User: The target is a type II toxin-antitoxin system ParD family antitoxin from an unclassified Mesorhizobium.

Target sequence: MSIARWAIRPVGTAKAFLAEQLRSGRYGDIVSVKAAIEAARRDAPYLQDTDDELMETIVELARELGLAVLFDSRD

Starting binder: SNIYEELGKKFMKEQGMSEEEFVEFARESAKEAAIKYFGKKRPKLAEKQVKYYDEMPPEVLAKLASFWVATNFLLNQ

Folding the sequences together gives this model.
Amino acid sequence: MSIARWAIRPVGTAKAFLAEQLRSGRYGDIVSVKAAIEAARRDAPYLQDTDDELMETIVELARELGLAVLFDSRD
Amino acid sequence: SNIYEELGKKFMKEQGMSEEEFVEFARESAKEAAIKYFGKKRPKLAEKQVKYYDEMPPEVLAKLASFWVATNFLLNQ
């Protein structure tokens, strides 16, 4: 393992993290906005995205993947 | 059958709701939420989501409604 590996491998983006989280979803599966944001905060705490920015990303990805979004975040 | 499907069926029976009504409840609720969250700042995204739910198969909408019931029933009990 070289230092160059760390330096050239970018830190994960919200889109990359969420795409990996949703990767196993099948057509018509349900994506909870609340659960996806909680997973991002738990497993990707380095992300600086706001909840609104995460929600936009979740919605865009879910639609591209044929998933249905549940808007279960309060307000 | 899974727990979400059973909770959805229980809710339909308790509300006197047909399956068609349950599907339309889910469709309209999801469209309303998309407009609420995105309508002002991301109107094109809201429009895409509204169309997505309008074209969504009824079996997926019933599943979505069942998830909504499970999350709201558990949180509101």
């Amino acid at each position: 393992m070289s230092i160059a590996r760390w330096a050239i491998r970018p830190v994960g983006t919200a889109k990359a993290f969420l795409a990996e989280q949703l990767r196993s979803g099948r057509y018509g599966d349900i994506v909870s906005v609340k659960a996806a944001i909680e997973a991002a905060r738990r497993d990707a705490p380095y992300l600086q995205d706001t909840d609104d920015e995460l929600m936009e990303t979740i919605v865009e990805l879910a639609r591209e993947l044929g998933l249905a979004v549940l808007f279960d975040s309060r307000d | 059958s899974n727990i979400y499907e059973e909770l959805g069926k229980k809710f339909m029976k308790e509300q006197g709701m047909s399956e068609e009504e349950f599907v339309e409840f889910a469709r309209e609720s999801a469209k309303e939420a998309a407009i609420k969250y995105f309508g002002k700042k991301r109107p094109k995204l809201a429009e895409k989501q509204v169309k997505y739910y309008d074209e969504m198969p009824p079996e997926v909408l019933a599943k979505l409604a069942s998830f909504w019931v499970a999350t709201n029933f558990l949180l509101n009990q």

All structures and outcomes here are predictions, not measurements, and real binding may differ.

The first step changes the binder's M to Q at position 56. What happens?

Advisor: Computed binding goes up, making this the baseline. The loop residue leaves target A68 and only grazes target Y27, while binder Y53 shifts its packing from target F71 to A68. These contacts don't clearly explain the gain.

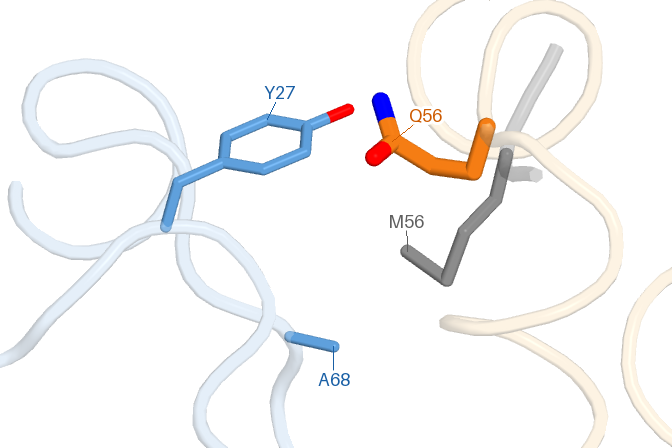
M to Q at position 56 near target Y27 and A68, with the old side chain gray, the new orange and target residues blue. The close-ups each come from a single predicted structure, whose polar contacts are dashed; the text counts only contacts that most of the models share.

User: And T to K at position 71?

Advisor: It scores far below the baseline. This helix 4 threonine only brushes target L70 and D72, so its contacts don't explain why the variant has no reliable placement.

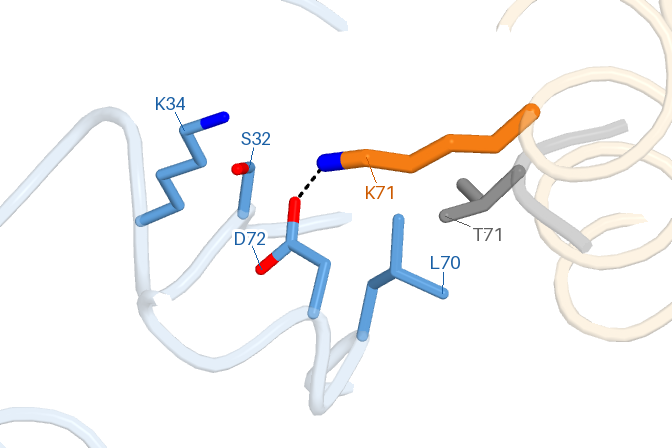
T to K at position 71, near target L70 and D72.

User: Y to F at position 53, Q to M at 56 and K to F at 63?

Advisor: Computed binding drops sharply, and the docking is uncertain. Phenylalanine can make neither Y53's hydrogen bond to the target's V69 backbone nor K63's salt bridge to target D29. Either loss may matter.

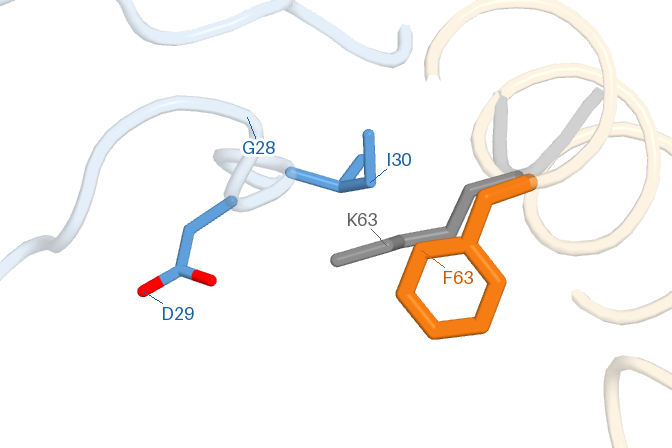
K to F at position 63, overlaid on the earlier pose near target D29 and I30.

User: A to L at position 33, L to R at 64 and F to R at 67?

Advisor: The set is computed to be strongly unfavorable, with no dependable complex. Binder A33 rests on target F71, L64 on target I30 and L70, and F67 on I30. Extra bulk or charge may disrupt this nonpolar packing.

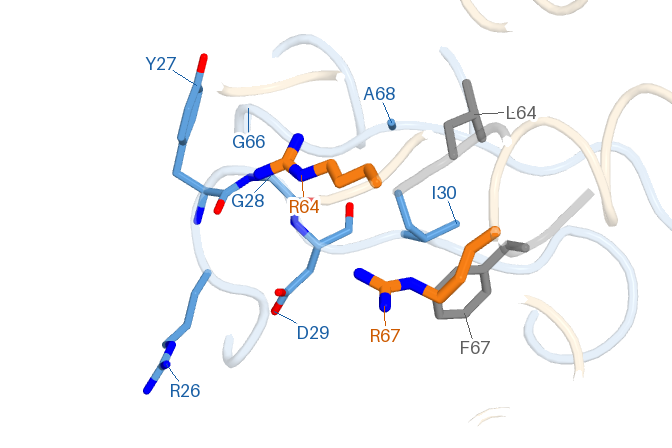
Arginines at positions 64 and 67, overlaid on the earlier pose near target D29 and I30.

User: Q to I at position 49?

Advisor: This scores far below the baseline. In helix 3, glutamine lies against target V59 and hydrogen-bonds to target R63. Isoleucine lacks its reach and polar tip, perhaps explaining why no clear pose emerges.

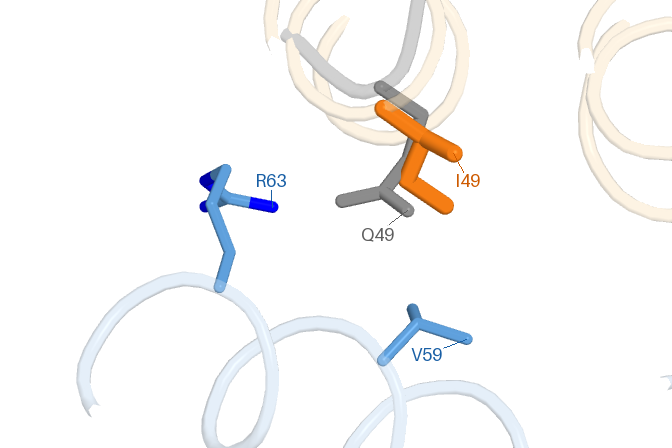
Q to I at position 49, overlaid on the earlier pose near target V59 and R63.

User: L to V at position 45, F to S at 67 and T to I at 71?

Advisor: Computed binding falls steeply, leaving the placement unresolved. Binder L45 covers target E56, V59 and E60, and F67 meets target I30. Shorter side chains may lose packing, but no change is isolated.

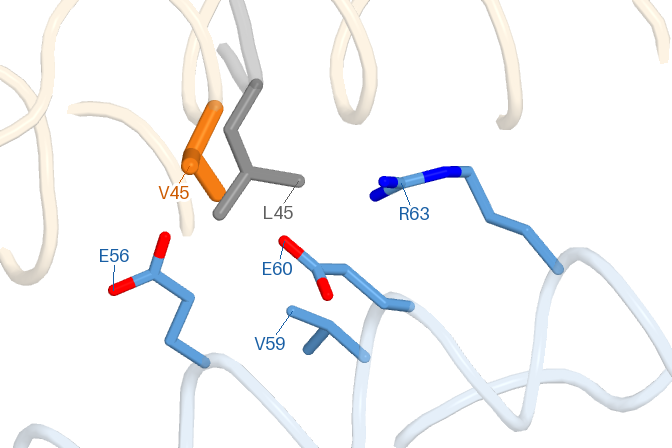
L to V at position 45, near target E56, V59 and E60.

User: What about L to R at position 45 alone?

Advisor: It is computed to be highly unfavorable, without a trustworthy pose. Although target E56 and E60 are acidic, this helix 3 site probably needs leucine's nonpolar fit against V59 and the glutamates' carbon stems.

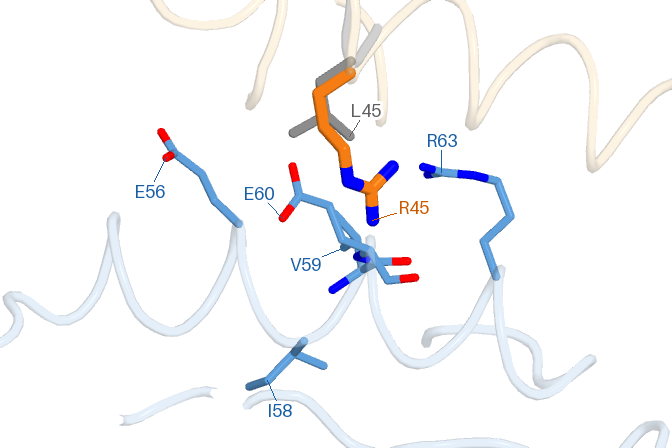
L to R at position 45, overlaid on the earlier pose near target E56, V59 and E60.

User: L to Y at position 45, K to V at 48 and T to F at 71?

Advisor: Together they score far below the baseline and dock ambiguously. Replacing K48 removes a positive charge beside target R63, but any relief may be outweighed by crowding from the aromatic rings.

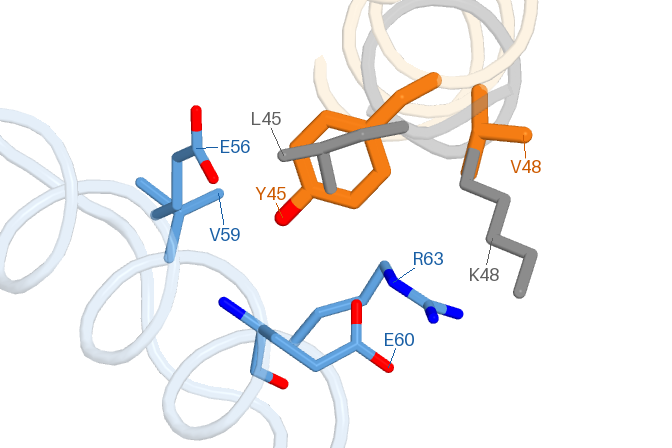
L to Y at position 45 and K to V at 48, near target V59 and R63.

User: K to Y at position 48, Y to W at 52 and F to Y at 67?

Advisor: Computed binding goes far down, with no settled arrangement. Binder Y52 fits against target R63, G66 and L67, hydrogen-bonding to L67's backbone. Tryptophan may spoil that fit, though the other changes could contribute.

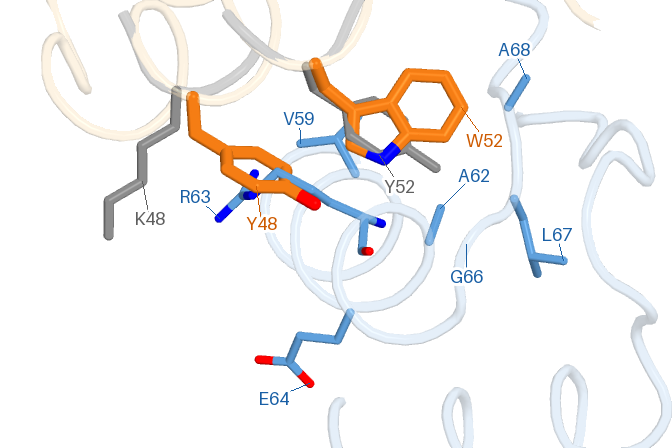
Y to W at position 52 and K to Y at 48, overlaid on the earlier pose near target R63 and L67.

User: R to E at position 42?

Advisor: The change is computed to be very unfavorable. This loop arginine forms salt bridges with target E56 and E60. Glutamate would probably repel both, and the binder can no longer be placed reliably.

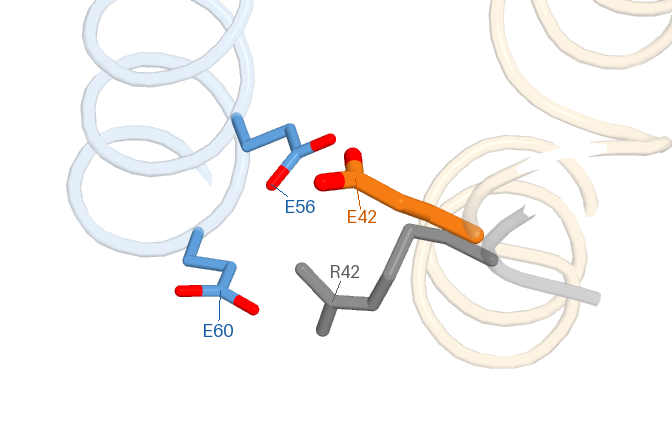
R to E at position 42, overlaid on the earlier pose near target E56 and E60.

User: P to K at position 57, L to E at 64 and F to L at 67?

Advisor: That scores far below the baseline, with its pose in doubt. Binder P57 touches target Y27, while L64 covers target I30 and L70. Loosening the loop or burying a charge could be responsible.

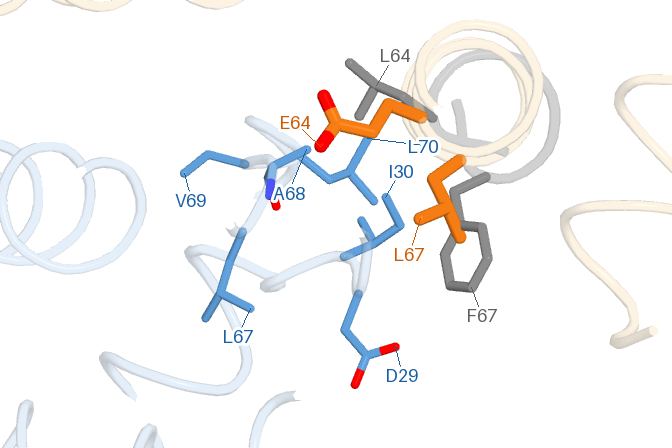
L to E at position 64 and F to L at 67, overlaid on the earlier pose near target I30 and L70.

User: F to L at position 38, K to R at 41 and F to Q at 67?

Advisor: Computed binding goes up, and all three join the baseline. In helix 2, L38 keeps target M55, V59 and F71 but releases E56. Where K41 had no steady partner, R41 lies against target D52 and forms a salt bridge with E56. Position 67 moves from target I30 to L70. The new charge pair plausibly helps, though its share is unknown.

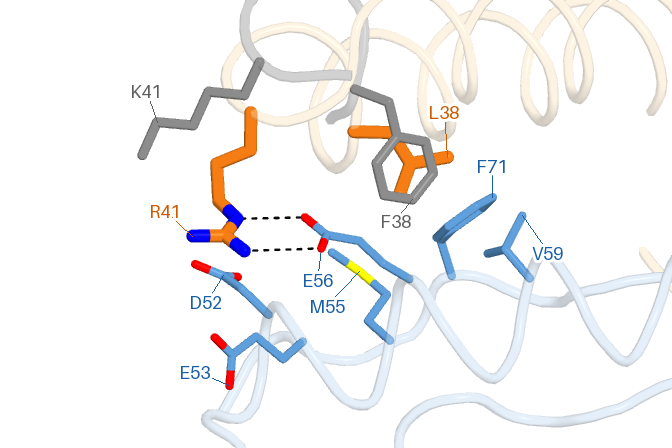
F to L at position 38 and K to R at 41, near target D52, M55 and E56.

User: L to V at position 38, Q to R at 49 and Y to H at 53?

Advisor: The variant scores far below the baseline and lacks a convincing pose. All three original residues touch target F71, and Y53 bonds to the target's V69 backbone, so the changes may dismantle that cluster.

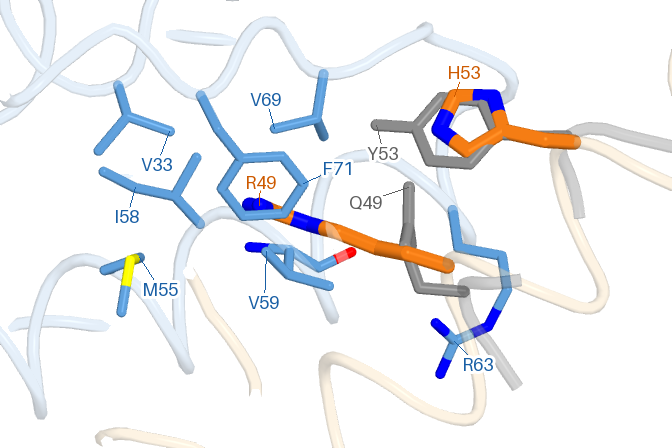
Q to R at position 49 and Y to H at 53, overlaid on the earlier pose near target V69 and F71.

User: Y to K at position 37, T to K at 71 and L to Y at 74?

Advisor: This is computed to be favorable and becomes the baseline. K37 retains tyrosine's packing against target M55 and F71, adding a hydrogen bond to the S73 backbone and a salt bridge with D75. K71 pairs with target D72, which threonine only grazed, and position 74 still has no steady contact. Charge pairing likely helps, although K71 alone fared badly earlier, suggesting that context matters.

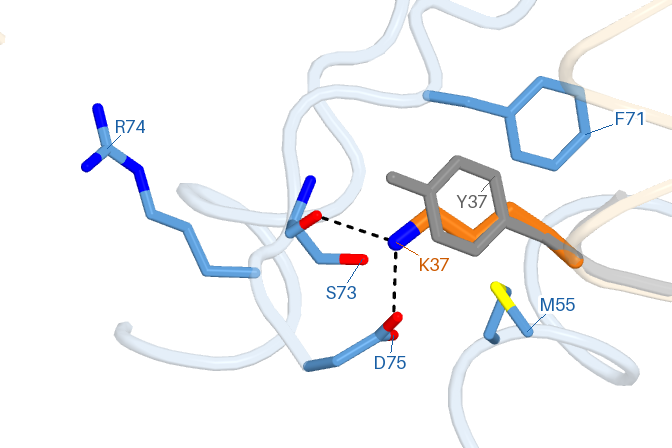
Y to K at position 37, near target M55, F71, S73 and D75.

User: A to S at position 34, K to R at 36 and Y to V at 53?

Advisor: It scores about level with the baseline, which stays. S34 loosens contact with target F71, R36 skims target D75, and V53 loses tyrosine's contacts with target V69 and F71. Binder K63 regains target I30, but the contacts don't readily explain this tolerance.

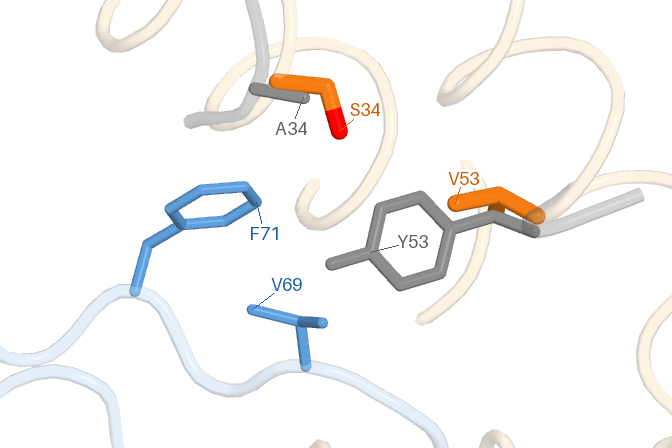
Y to V at position 53 and A to S at 34, near target V69 and F71.

User: K to T at position 37, L to F at 64 and K to H at 71?

Advisor: Computed binding goes down. The pose shifts, the salt bridges to target D75 and D72 disappear, and position 64 trades target I30 and L70 for D29 and A68. New salt bridges from binder R41 and R42 apparently don't compensate.

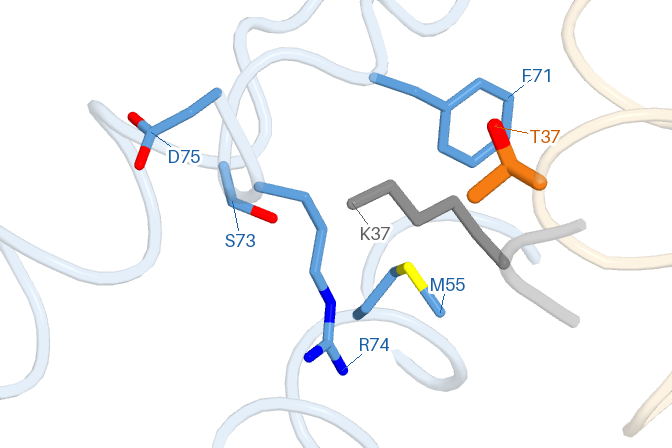
K to T at position 37, near target M55, F71 and D75.

User: Q to M at position 56?

Advisor: Computed binding is essentially unchanged, so the baseline keeps glutamine. Methionine settles against target A68, which glutamine only grazes. Glutamine's earlier advantage seems to depend on the surrounding sequence.

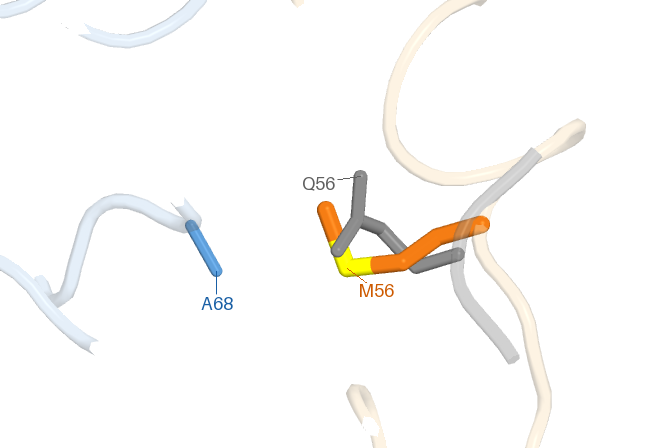
Q to M at position 56, near target A68.

User: A to W at position 30, A to Y at 34 and Q to W at 77?

Advisor: These are computed to be strongly unfavorable, with no reliable docking. Both helix 2 alanines lie near target F71, probably leaving little room for rings. The terminal Q77 only brushes target K34.

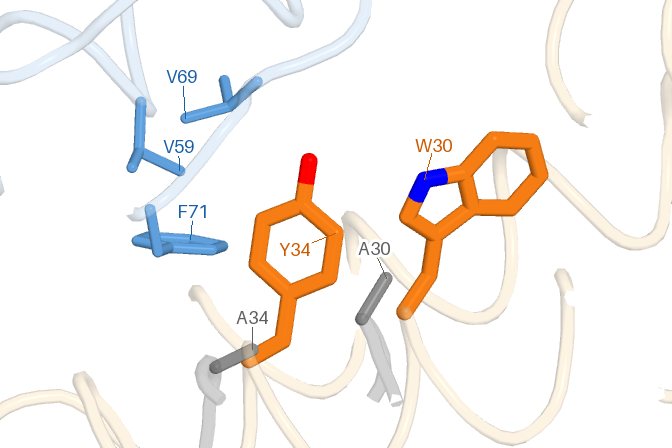
A to Y at position 34 and A to W at 30, near target F71.

User: L to F at position 38, L to F at 45 and Q to F at 49?

Advisor: The result scores far below the baseline, its pose undetermined. All three positions converge on target V59. F38 was accommodated earlier, but three rings together may overcrowd the site.

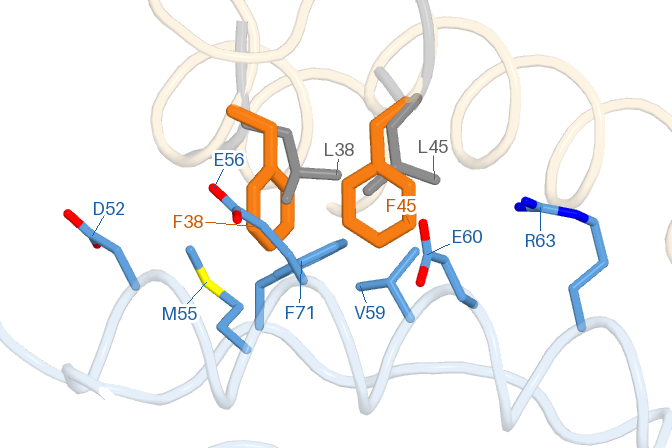
L to F at positions 38 and 45, overlaid on the earlier pose near target M55 and V59.

User: Which design comes out best?

Advisor: The baseline carrying K37, L38, R41, Q56, Q67, K71 and Y74 scores far above the start, with a confidently predicted interface.

Its sequence: SNIYEELGKKFMKEQGMSEEEFVEFARESAKEAAIKKLGKRRPKLAEKQVKYYDEQPPEVLAKLASQWVAKNFYLNQ

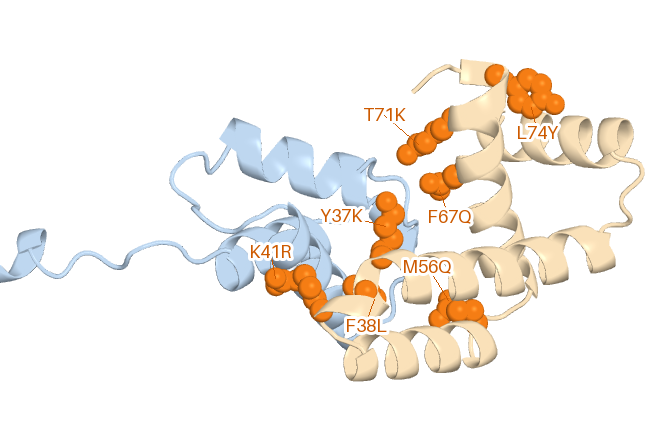
The whole complex, target pale blue and binder pale orange, with side chains that differ from the start as orange spheres.

User: What does this target want from a binder?

Advisor: The predictions favor snug nonpolar packing bordered by positive charges. Small binder residues A33 and A34, medium-sized L38 and L45, and Q49 cover the target's M55, V59 and F71 patch, while hydrophobic L64 and W68 cover its I30 and L70 patch. Binder Y52 and Y53 hydrogen-bond to the target backbone, though Y53 is replaceable in one combination.

Long basic side chains suit the rim: binder K37 pairs with target D75, R41 with E56, R42 with E60, K63 with D29, and K71 with D72. Several arrive in groups, so their individual value is uncertain.

The predictions disfavor glutamate at binder position 42, arginine at 45 and isoleucine at 49. Combined changes also argue against charge at 64 and against crowding large rings around target V59 and F71.